User: What is the target?

Reply: It is a rhodanese domain-containing protein from Pseudomonadota, possibly just one domain of it. The site combines a partly hydrophobic helical surface with neighbouring loops.

User: The binder is a nanobody, and both chains are numbered sequentially.

Target sequence: MSCFHRLHVELMGKSNPQVCGVSRLTAEPISIGARQAWSLMQAETSAKLIDTRSTVEYVMIGHPQGAVHIPWQDDPDWACNPRFTEDIQSLIADDEDKTDGGHSPPILLICRCGERSLEAGKRLMADGLENVYNVESGFEGPLDDKRQRSSVSGWRFDGLPWQQF

Starting nanobody: QVQLQESGGGLVQAGGSLRLSCAASGTTVSTNAMGWYRQAPGKEREFVATILRGGSTYYADSVKGRFTISRDNAKNTVYLQMNSLKPEDTAVYYCAVLILGPRRDMYWGQGTQVTVSS

Predicted structure:
């Protein structure tokens, strides 16, 4: 089932924003299922789950428990976040619990259904980060035949912990 | 320290209107994401409306067309204008701020009761 980014597509349809500039030749992050991502977070205290969705998705839809929100594209311009890699590097540097001599922590990227976070992961790898994962099917997962989400795959479908405000 | 104080709740008859206010201190409403949430008895807290730092607004489907979120930057205050109120709108309404930065901390007000009678 195709991943449909309705909120992103509808907002960007009023402008012609630049493509985020991530080359198809860039190495891809490691694909990981939502359950595997959750298990990795329990096993590795240094692992960071990054919610790359827009602010409105983060607040309105809810988000994975333990996720840090660093959007890839967001209101108002839906431009690619020029500070994306820098903000993630700052997050890693601020974590005093990581005293393992500079080992790269697992960086787990999640969006609505896996497409934006794949693009964001390619940006991180192009900028030299290692140990980058993309959460396959994302938080809400793809649309089913009835145009409903979280009924086929994804973080919510798997019953993993998530928060509403 | 971030503090949010809601006011303007009360008892209103179905079809009526109320305007909620949320005065913020310790943060700036114009540089963050501000929102309204509500919790009805026996239900989980649910999203109502948000206004983002760029001024864009978004609403839950159940209130779209009836509720309007706005802000007054000079007073550091966010509002929720609630029109055409229904008994289903009865809830405690909470103001919230999502601090936009590397750490996305969310802060809540204490809530204000809105009761819509038939």

How do they meet?

Reply: The nanobody's framework and its CDR2 and CDR3 loops cover target Tyr58, Val59, Met60, His69, Asp75 and Phe165. Every structure is predicted, and the verdicts on binding are computed from those models rather than measured. Mutations are always in the nanobody, and each design is compared with the parent sequence, the best so far.

User: What happens with serine 56 to histidine and arginine 104 to threonine?

Reply: Ser56 in CDR2 hydrogen bonds to target Asp75, while Arg104 in CDR3 hydrogen bonds to target His69 and lies against Pro71. This design is expected to be a much weaker binder. No reliable pose emerges, perhaps because both polar anchors are disturbed together.

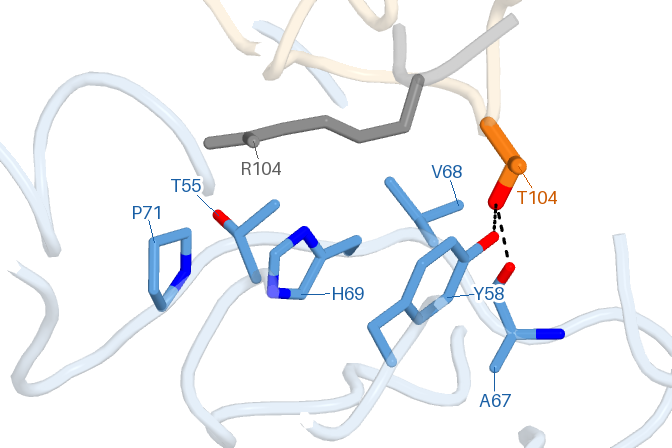
Arginine 104 to threonine near target His69 and Pro71, with the old side chain gray, the new one orange and target residues blue. Throughout, dashed lines are the polar contacts of just the one model drawn; the text follows the consensus of the predictions, so the two can differ.

User: How about tyrosine 59 to isoleucine, leucine 98 to tyrosine, leucine 100 to isoleucine and arginine 104 to leucine?

Reply: Tyr59 and Leu100 only graze the target, Leu98 rests on target Tyr58, and Arg104 holds target His69. A weaker binder is expected. Its placement is uncertain, but leucine cannot reproduce arginine's side-chain hydrogen bonding.

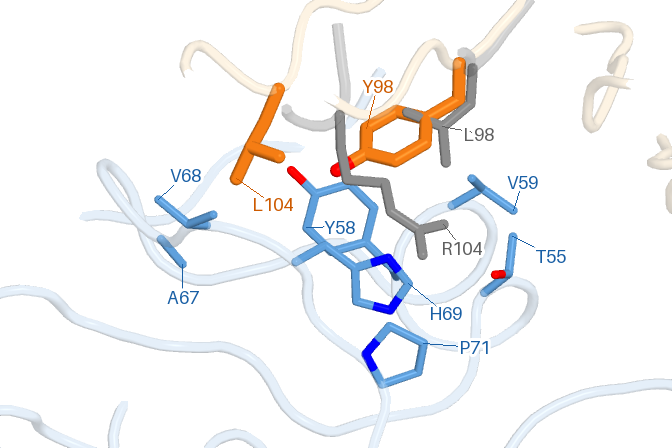
Leucine 98 to tyrosine and arginine 104 to leucine, overlaid on the parent pose near target Tyr58 and His69.

User: And serine 56 to threonine with leucine 100 to methionine?

Reply: Ser56 bonds to target Asp75, and Leu100 brushes target Thr55. The design is expected to be a weaker binder, with no dependable pose. Both mutations are conservative, and the contacts do not explain the loss.

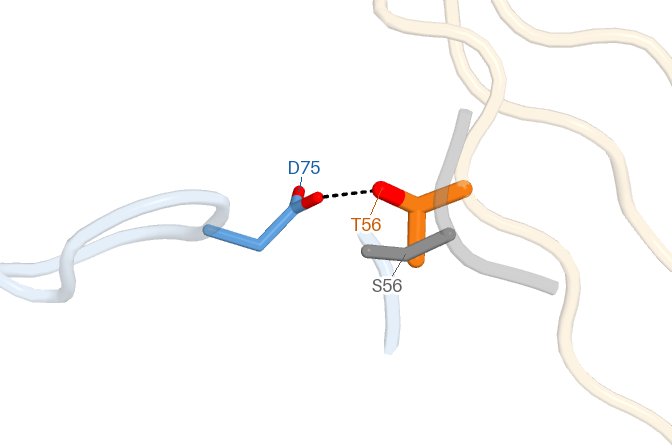
Serine 56 to threonine beside target Asp75.

User: What about threonine 50 to serine and leucine 98 to aspartate?

Reply: Thr50 in CDR2 touches target Val59, and Leu98 in CDR3 touches target Tyr58. The expectation is a far weaker binder. The pose is unresolved; removing nonpolar surface and adding a carboxylate probably suits this hydrophobic patch poorly.

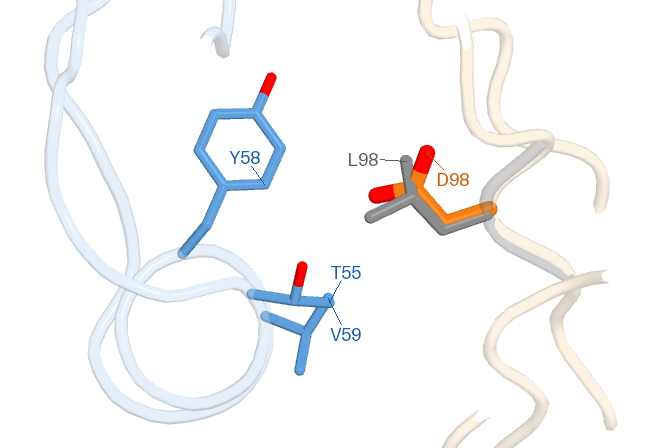
Leucine 98 to aspartate, overlaid on the parent pose near target Tyr58 and Val59.

User: What do arginine 104 to valine and methionine 106 to leucine do?

Reply: Arg104 bonds to target His69, and Met106 sits against target Phe165. This pair is expected to give a weaker binder. It does not dock convincingly, and the missing arginine is a plausible cause, since position 106 stays hydrophobic.

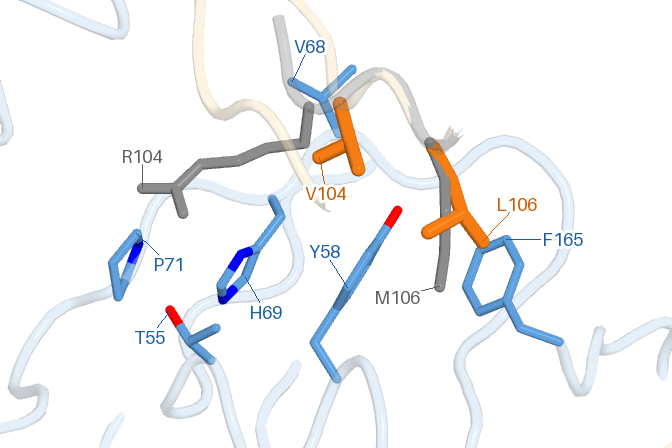
Arginine 104 to valine and methionine 106 to leucine, overlaid on the parent pose near target His69 and Phe165.

User: Consider glycine 54 to phenylalanine, tyrosine 59 to leucine, leucine 98 to serine and arginine 104 to asparagine.

Reply: Gly54 and Tyr59 skim target Asp75 and Met60, while Leu98 and Arg104 engage target Tyr58 and His69. A much weaker binder is expected, without a trustworthy pose. Serine and asparagine may be too short to reach those partners.

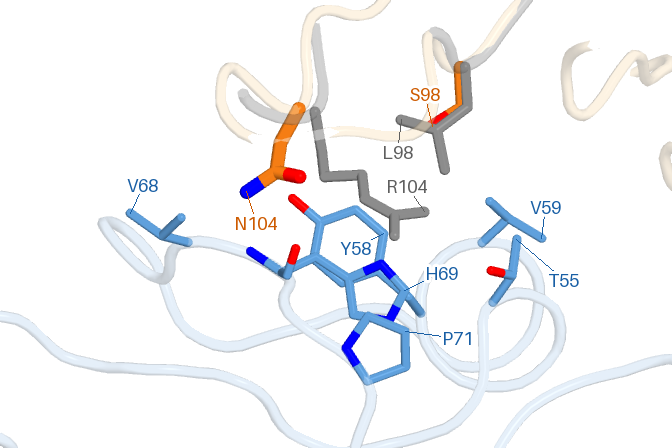
Arginine 104 to asparagine and leucine 98 to serine, overlaid on the parent pose near target His69 and Tyr58.

User: How do threonine 50 to leucine, leucine 100 to glycine and methionine 106 to leucine fare?

Reply: Thr50 meets target Val59, Leu100 hardly reaches target Thr55, and Met106 meets target Phe165. This design is expected to be a stronger binder and becomes the parent sequence. The pose shifts: Leu50 contacts target Met60, Leu106 keeps Phe165, and Gly100 has no lasting contact. Binder Arg53 and Gly54 gain hydrogen bonds to target Asp75, while framework Tyr37 loses its bond to target Val59 and Trp108 leaves Phe165. The reseating of CDR2 may explain the gain, though no single mutation can be credited.

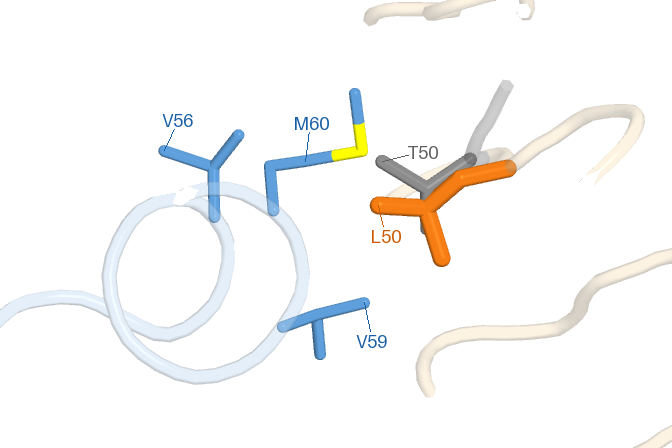
Threonine 50 to leucine beside target Val56, Val59 and Met60.

User: What about glycine 54 to serine, leucine 98 to arginine, aspartate 105 to glutamate and leucine 106 to isoleucine?

Reply: Gly54's backbone bonds to target Asp75, Leu98 lies on target Tyr58, and Leu106 contacts target Phe165, which Asp105 only grazes. A stronger binder is expected, and all four mutations enter the parent sequence. Ser54 keeps the backbone bond, adds a side-chain bond to Asp75 and touches target Pro76. Arg98 spans target Tyr58 and Val59. Glu105 and Ile106 make no consistent contact, and Arg104 loses bonds to target Thr55 and Tyr58. Serine's hydroxyl and arginine's long aliphatic stem plausibly outweigh those losses.

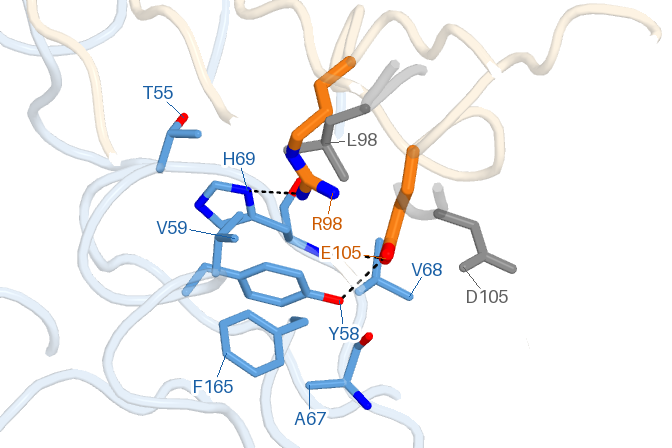
Leucine 98 to arginine and aspartate 105 to glutamate near target Tyr58, Val59 and Phe165.

User: And arginine 53 to tyrosine with proline 102 to tyrosine?

Reply: Arg53 bonds to target Asp75 and touches Pro76; Pro102 in CDR3 rests on target Asp87, Ser90 and Leu91. This is expected to be a stronger binder, so it becomes the parent sequence. Tyr53 retains its own backbone bond to Asp75 and the Pro76 contact. Tyr102 keeps proline's partners, reaches target Ile70 and hydrogen bonds to target Asp94. A broad ring with a polar tip likely suits this mixed surface, although the two mutations are not separated.

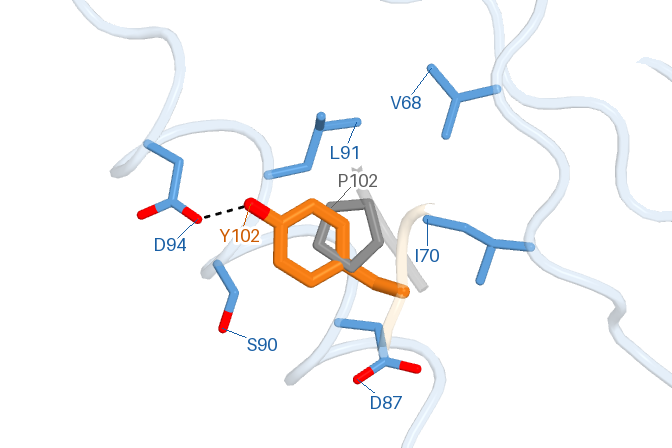
Proline 102 to tyrosine among target Ile70, Asp87, Ser90, Leu91 and Asp94.

User: Take leucine 52 to asparagine, tyrosine 53 to alanine, serine 54 to valine and tyrosine 58 to aspartate.

Reply: Leu52 touches target Thr55 and Asp75, Tyr53 and Ser54 hold target Asp75 and Pro76, and binder Tyr58 covers target Val56 and Met60. The result is expected to be a far weaker binder. No clear pose forms, probably because CDR2 gives up both packing surface and a hydroxyl donor.

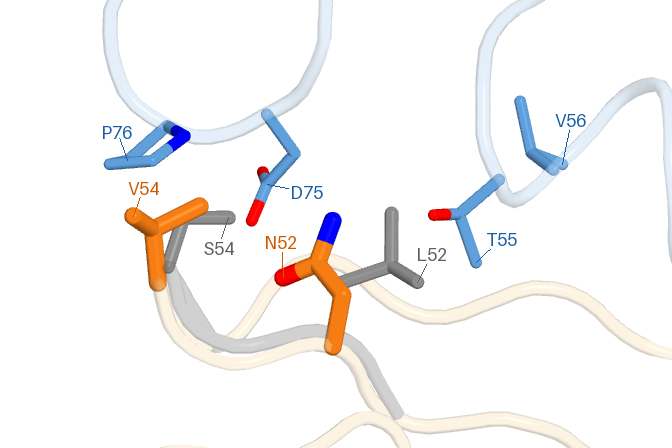
Leucine 52 to asparagine and serine 54 to valine, overlaid on the parent pose near target Thr55 and Asp75.

User: What of leucine 50 to tyrosine, leucine 52 to phenylalanine, serine 56 to isoleucine and arginine 103 to tyrosine?

Reply: The leucines cover target Thr55, Val56, Val59 and Asp75, Ser56 now only skims Asp75, and Arg103 forms a salt bridge with target Asp95. A much weaker binder is expected. The pose is unreliable; the rings may crowd CDR2, and tyrosine cannot supply the positive charge.

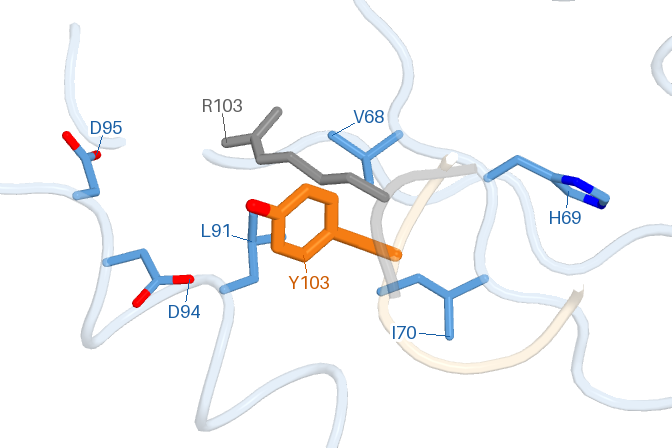
Arginine 103 to tyrosine near target Asp94 and Asp95.

User: How about serine 54 to lysine, tyrosine 58 to arginine, arginine 98 to leucine and tyrosine 102 to arginine?

Reply: Ser54 bonds to target Asp75, and binder Tyr58 covers target Val56 and Met60. Arg98 now bonds to target His69 and touches target Tyr58 and Phe165, while Tyr102 lies along target Leu91 and Asp94. These are expected to make a far weaker binder, with no settled pose. Despite the acidic residues nearby, extra positive charge seems no substitute for fit.

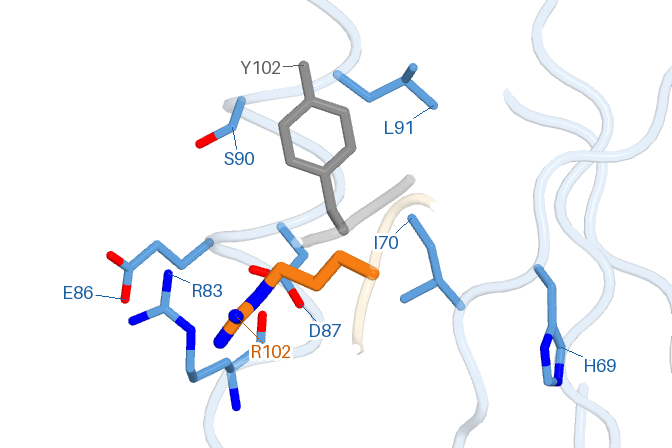
Tyrosine 102 to arginine, overlaid on the parent pose near target Asp87, Ser90 and Leu91.

User: And tyrosine 53 to arginine, arginine 98 to leucine, tyrosine 102 to proline and isoleucine 106 to phenylalanine?

Reply: Tyr53 touches target Pro76, Arg98 and Tyr102 bond to target His69 and Asp94, and Ile106 now contacts target Phe165. The design is expected to be a much weaker binder. Phe106 keeps its partner, but Arg53 leaves Pro76, Leu98 only brushes the target, and Pro102 reaches just target Asp87 and Ser90. The Arg103 salt bridge also goes. Restoring three starting residues apparently undoes much of the grip.

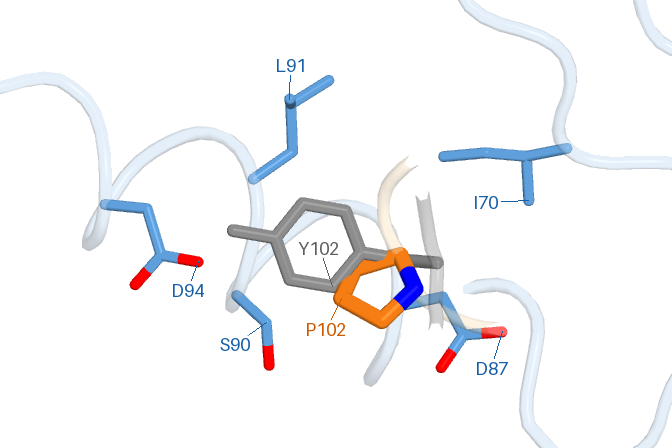
Tyrosine 102 to proline near target Asp87, Ser90 and Asp94.

User: What happens with tyrosine 58 to phenylalanine, arginine 103 to valine and arginine 104 to leucine?

Reply: Binder Tyr58 rests on target Val56 and Met60, Arg103 pairs with target Asp95, and Arg104 bonds to target His69's backbone. A far weaker binder is expected. Phe58 preserves the packing, whereas Val103 and Leu104 merely touch target Val68 and His69. That points to the lost polar interactions.

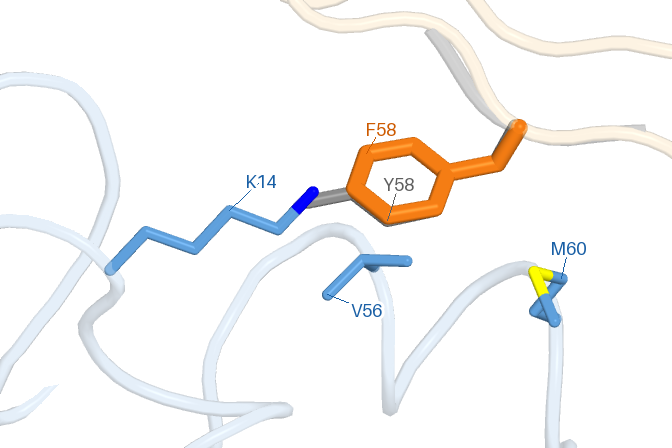
Tyrosine 58 to phenylalanine beside target Val56 and Met60.

User: Consider leucine 50 to phenylalanine, tyrosine 53 to arginine, tyrosine 58 to phenylalanine and arginine 104 to valine.

Reply: Leu50 and binder Tyr58 cover target Val56, Val59 and Met60, while Tyr53 and Arg104 bond to target Asp75 and His69. This one is expected to be a much weaker binder. Arg53 and Phe58 keep their partners, but Phe50 trades target Val56 for Thr55, Val104 only touches His69, and Arg98 and Ile106 leave target Phe165. The missing hydrogen bond and altered packing may both contribute.

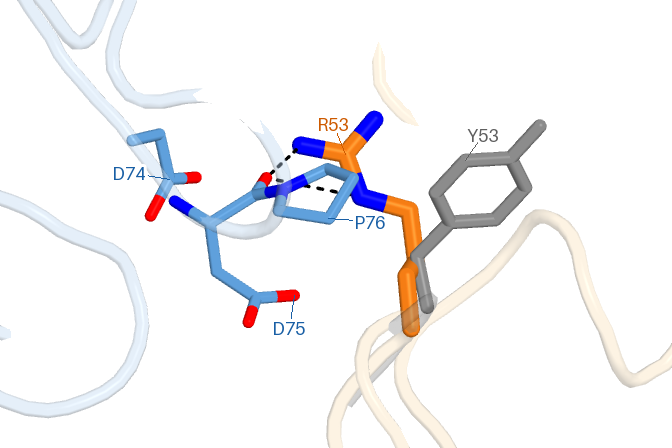
Tyrosine 53 to arginine beside target Asp75 and Pro76.

User: What about leucine 50 to tyrosine, leucine 52 to lysine and arginine 103 to asparagine?

Reply: The leucines lie over target Thr55, Val56, Val59 and Asp75, and Arg103 pairs with target Asp95. The expectation is a far weaker binder. Its pose is undetermined, but asparagine cannot form a salt bridge, and tyrosine and lysine may fit the leucines' space badly.

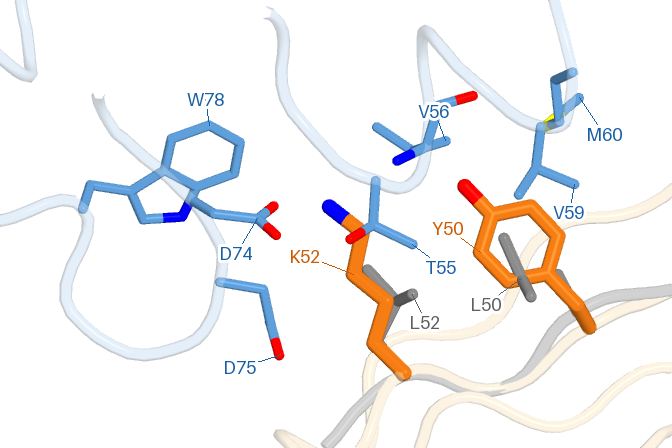
Leucine 52 to lysine and leucine 50 to tyrosine, overlaid on the parent pose near target Thr55, Val59 and Asp75.

User: And leucine 52 to phenylalanine, serine 56 to arginine and arginine 103 to glutamate?

Reply: Leu52 contacts target Thr55 and Asp75, Ser56 grazes Asp75, and Arg103 bridges to target Asp95. Together they are expected to give a much weaker binder, lacking a credible pose. Glutamate would likely repel Asp95, and the bulkier CDR2 may add strain.

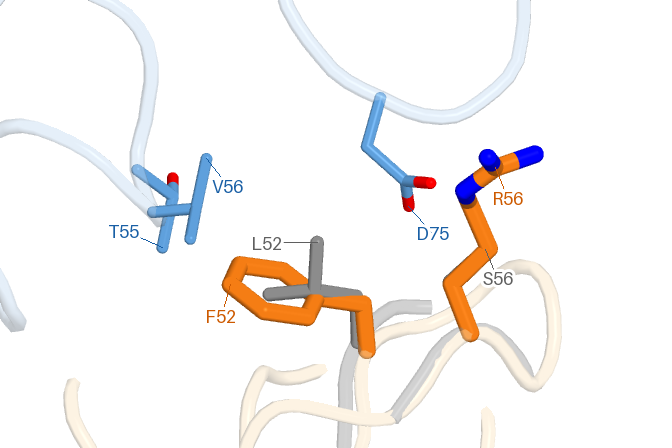
Leucine 52 to phenylalanine and serine 56 to arginine, overlaid on the parent pose near target Thr55 and Asp75.

User: How do leucine 50 to proline, leucine 52 to phenylalanine, tyrosine 53 to serine and tyrosine 102 to tryptophan fare?

Reply: The leucines cover target Thr55, Val56, Val59 and Asp75, and the tyrosines bond to target Asp75 and Asp94. A far weaker binder is expected. Pro50 touches target Met60 and Phe52 moves off Asp75, while Ser53 and Ser54 both let go of Asp75 and Pro76. Trp102 keeps the packing but lacks the Asp94 hydrogen bond. Losing these anchors probably outweighs a new salt bridge from Arg103 to Asp94.

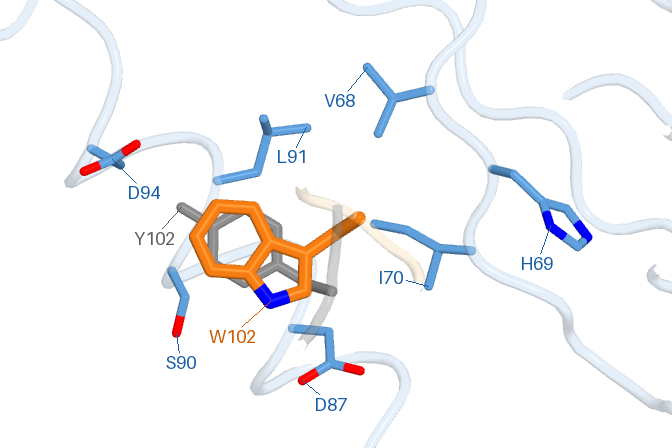
Tyrosine 102 to tryptophan among target Ile70, Leu91 and Asp94.

User: Which design is best overall?

Reply: It is the parent sequence that gained Tyr53 and Tyr102, also carrying Leu50, Ser54, Arg98, Gly100, Glu105 and Ile106. It has a confidently modelled interface and is expected to be a much stronger binder than the start.

Final nanobody: QVQLQESGGGLVQAGGSLRLSCAASGTTVSTNAMGWYRQAPGKEREFVALILYSGSTYYADSVKGRFTISRDNAKNTVYLQMNSLKPEDTAVYYCAVRIGGYRREIYWGQGTQVTVSS

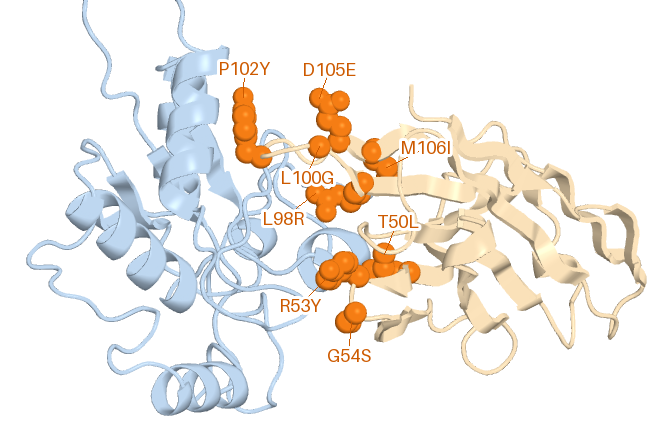
The final complex, with the target pale blue, the nanobody pale orange and side chains that differ from the start as orange spheres.

User: What does this target want from a binder?

Reply: In CDR2, the predictions favor leucines at 50 and 52 and an aromatic ring at 58 over target Thr55, Val56, Val59 and Met60, with Tyr53 and Ser54 holding target Asp75 and Pro76. In CDR3, they favor Arg98 and Arg104 bonding to target His69, Tyr102 spanning target Ile70 to Asp94, and Arg103 pairing with target Asp95. Binder Tyr37, Ile106 and Trp108 supply nonpolar surface around target Phe165.

They disfavor aromatic rings at 50 or 52, larger residues at 56, and replacing Tyr102 or the arginines at 98, 103 and 104. Because every design combines mutations, these preferences remain inferences.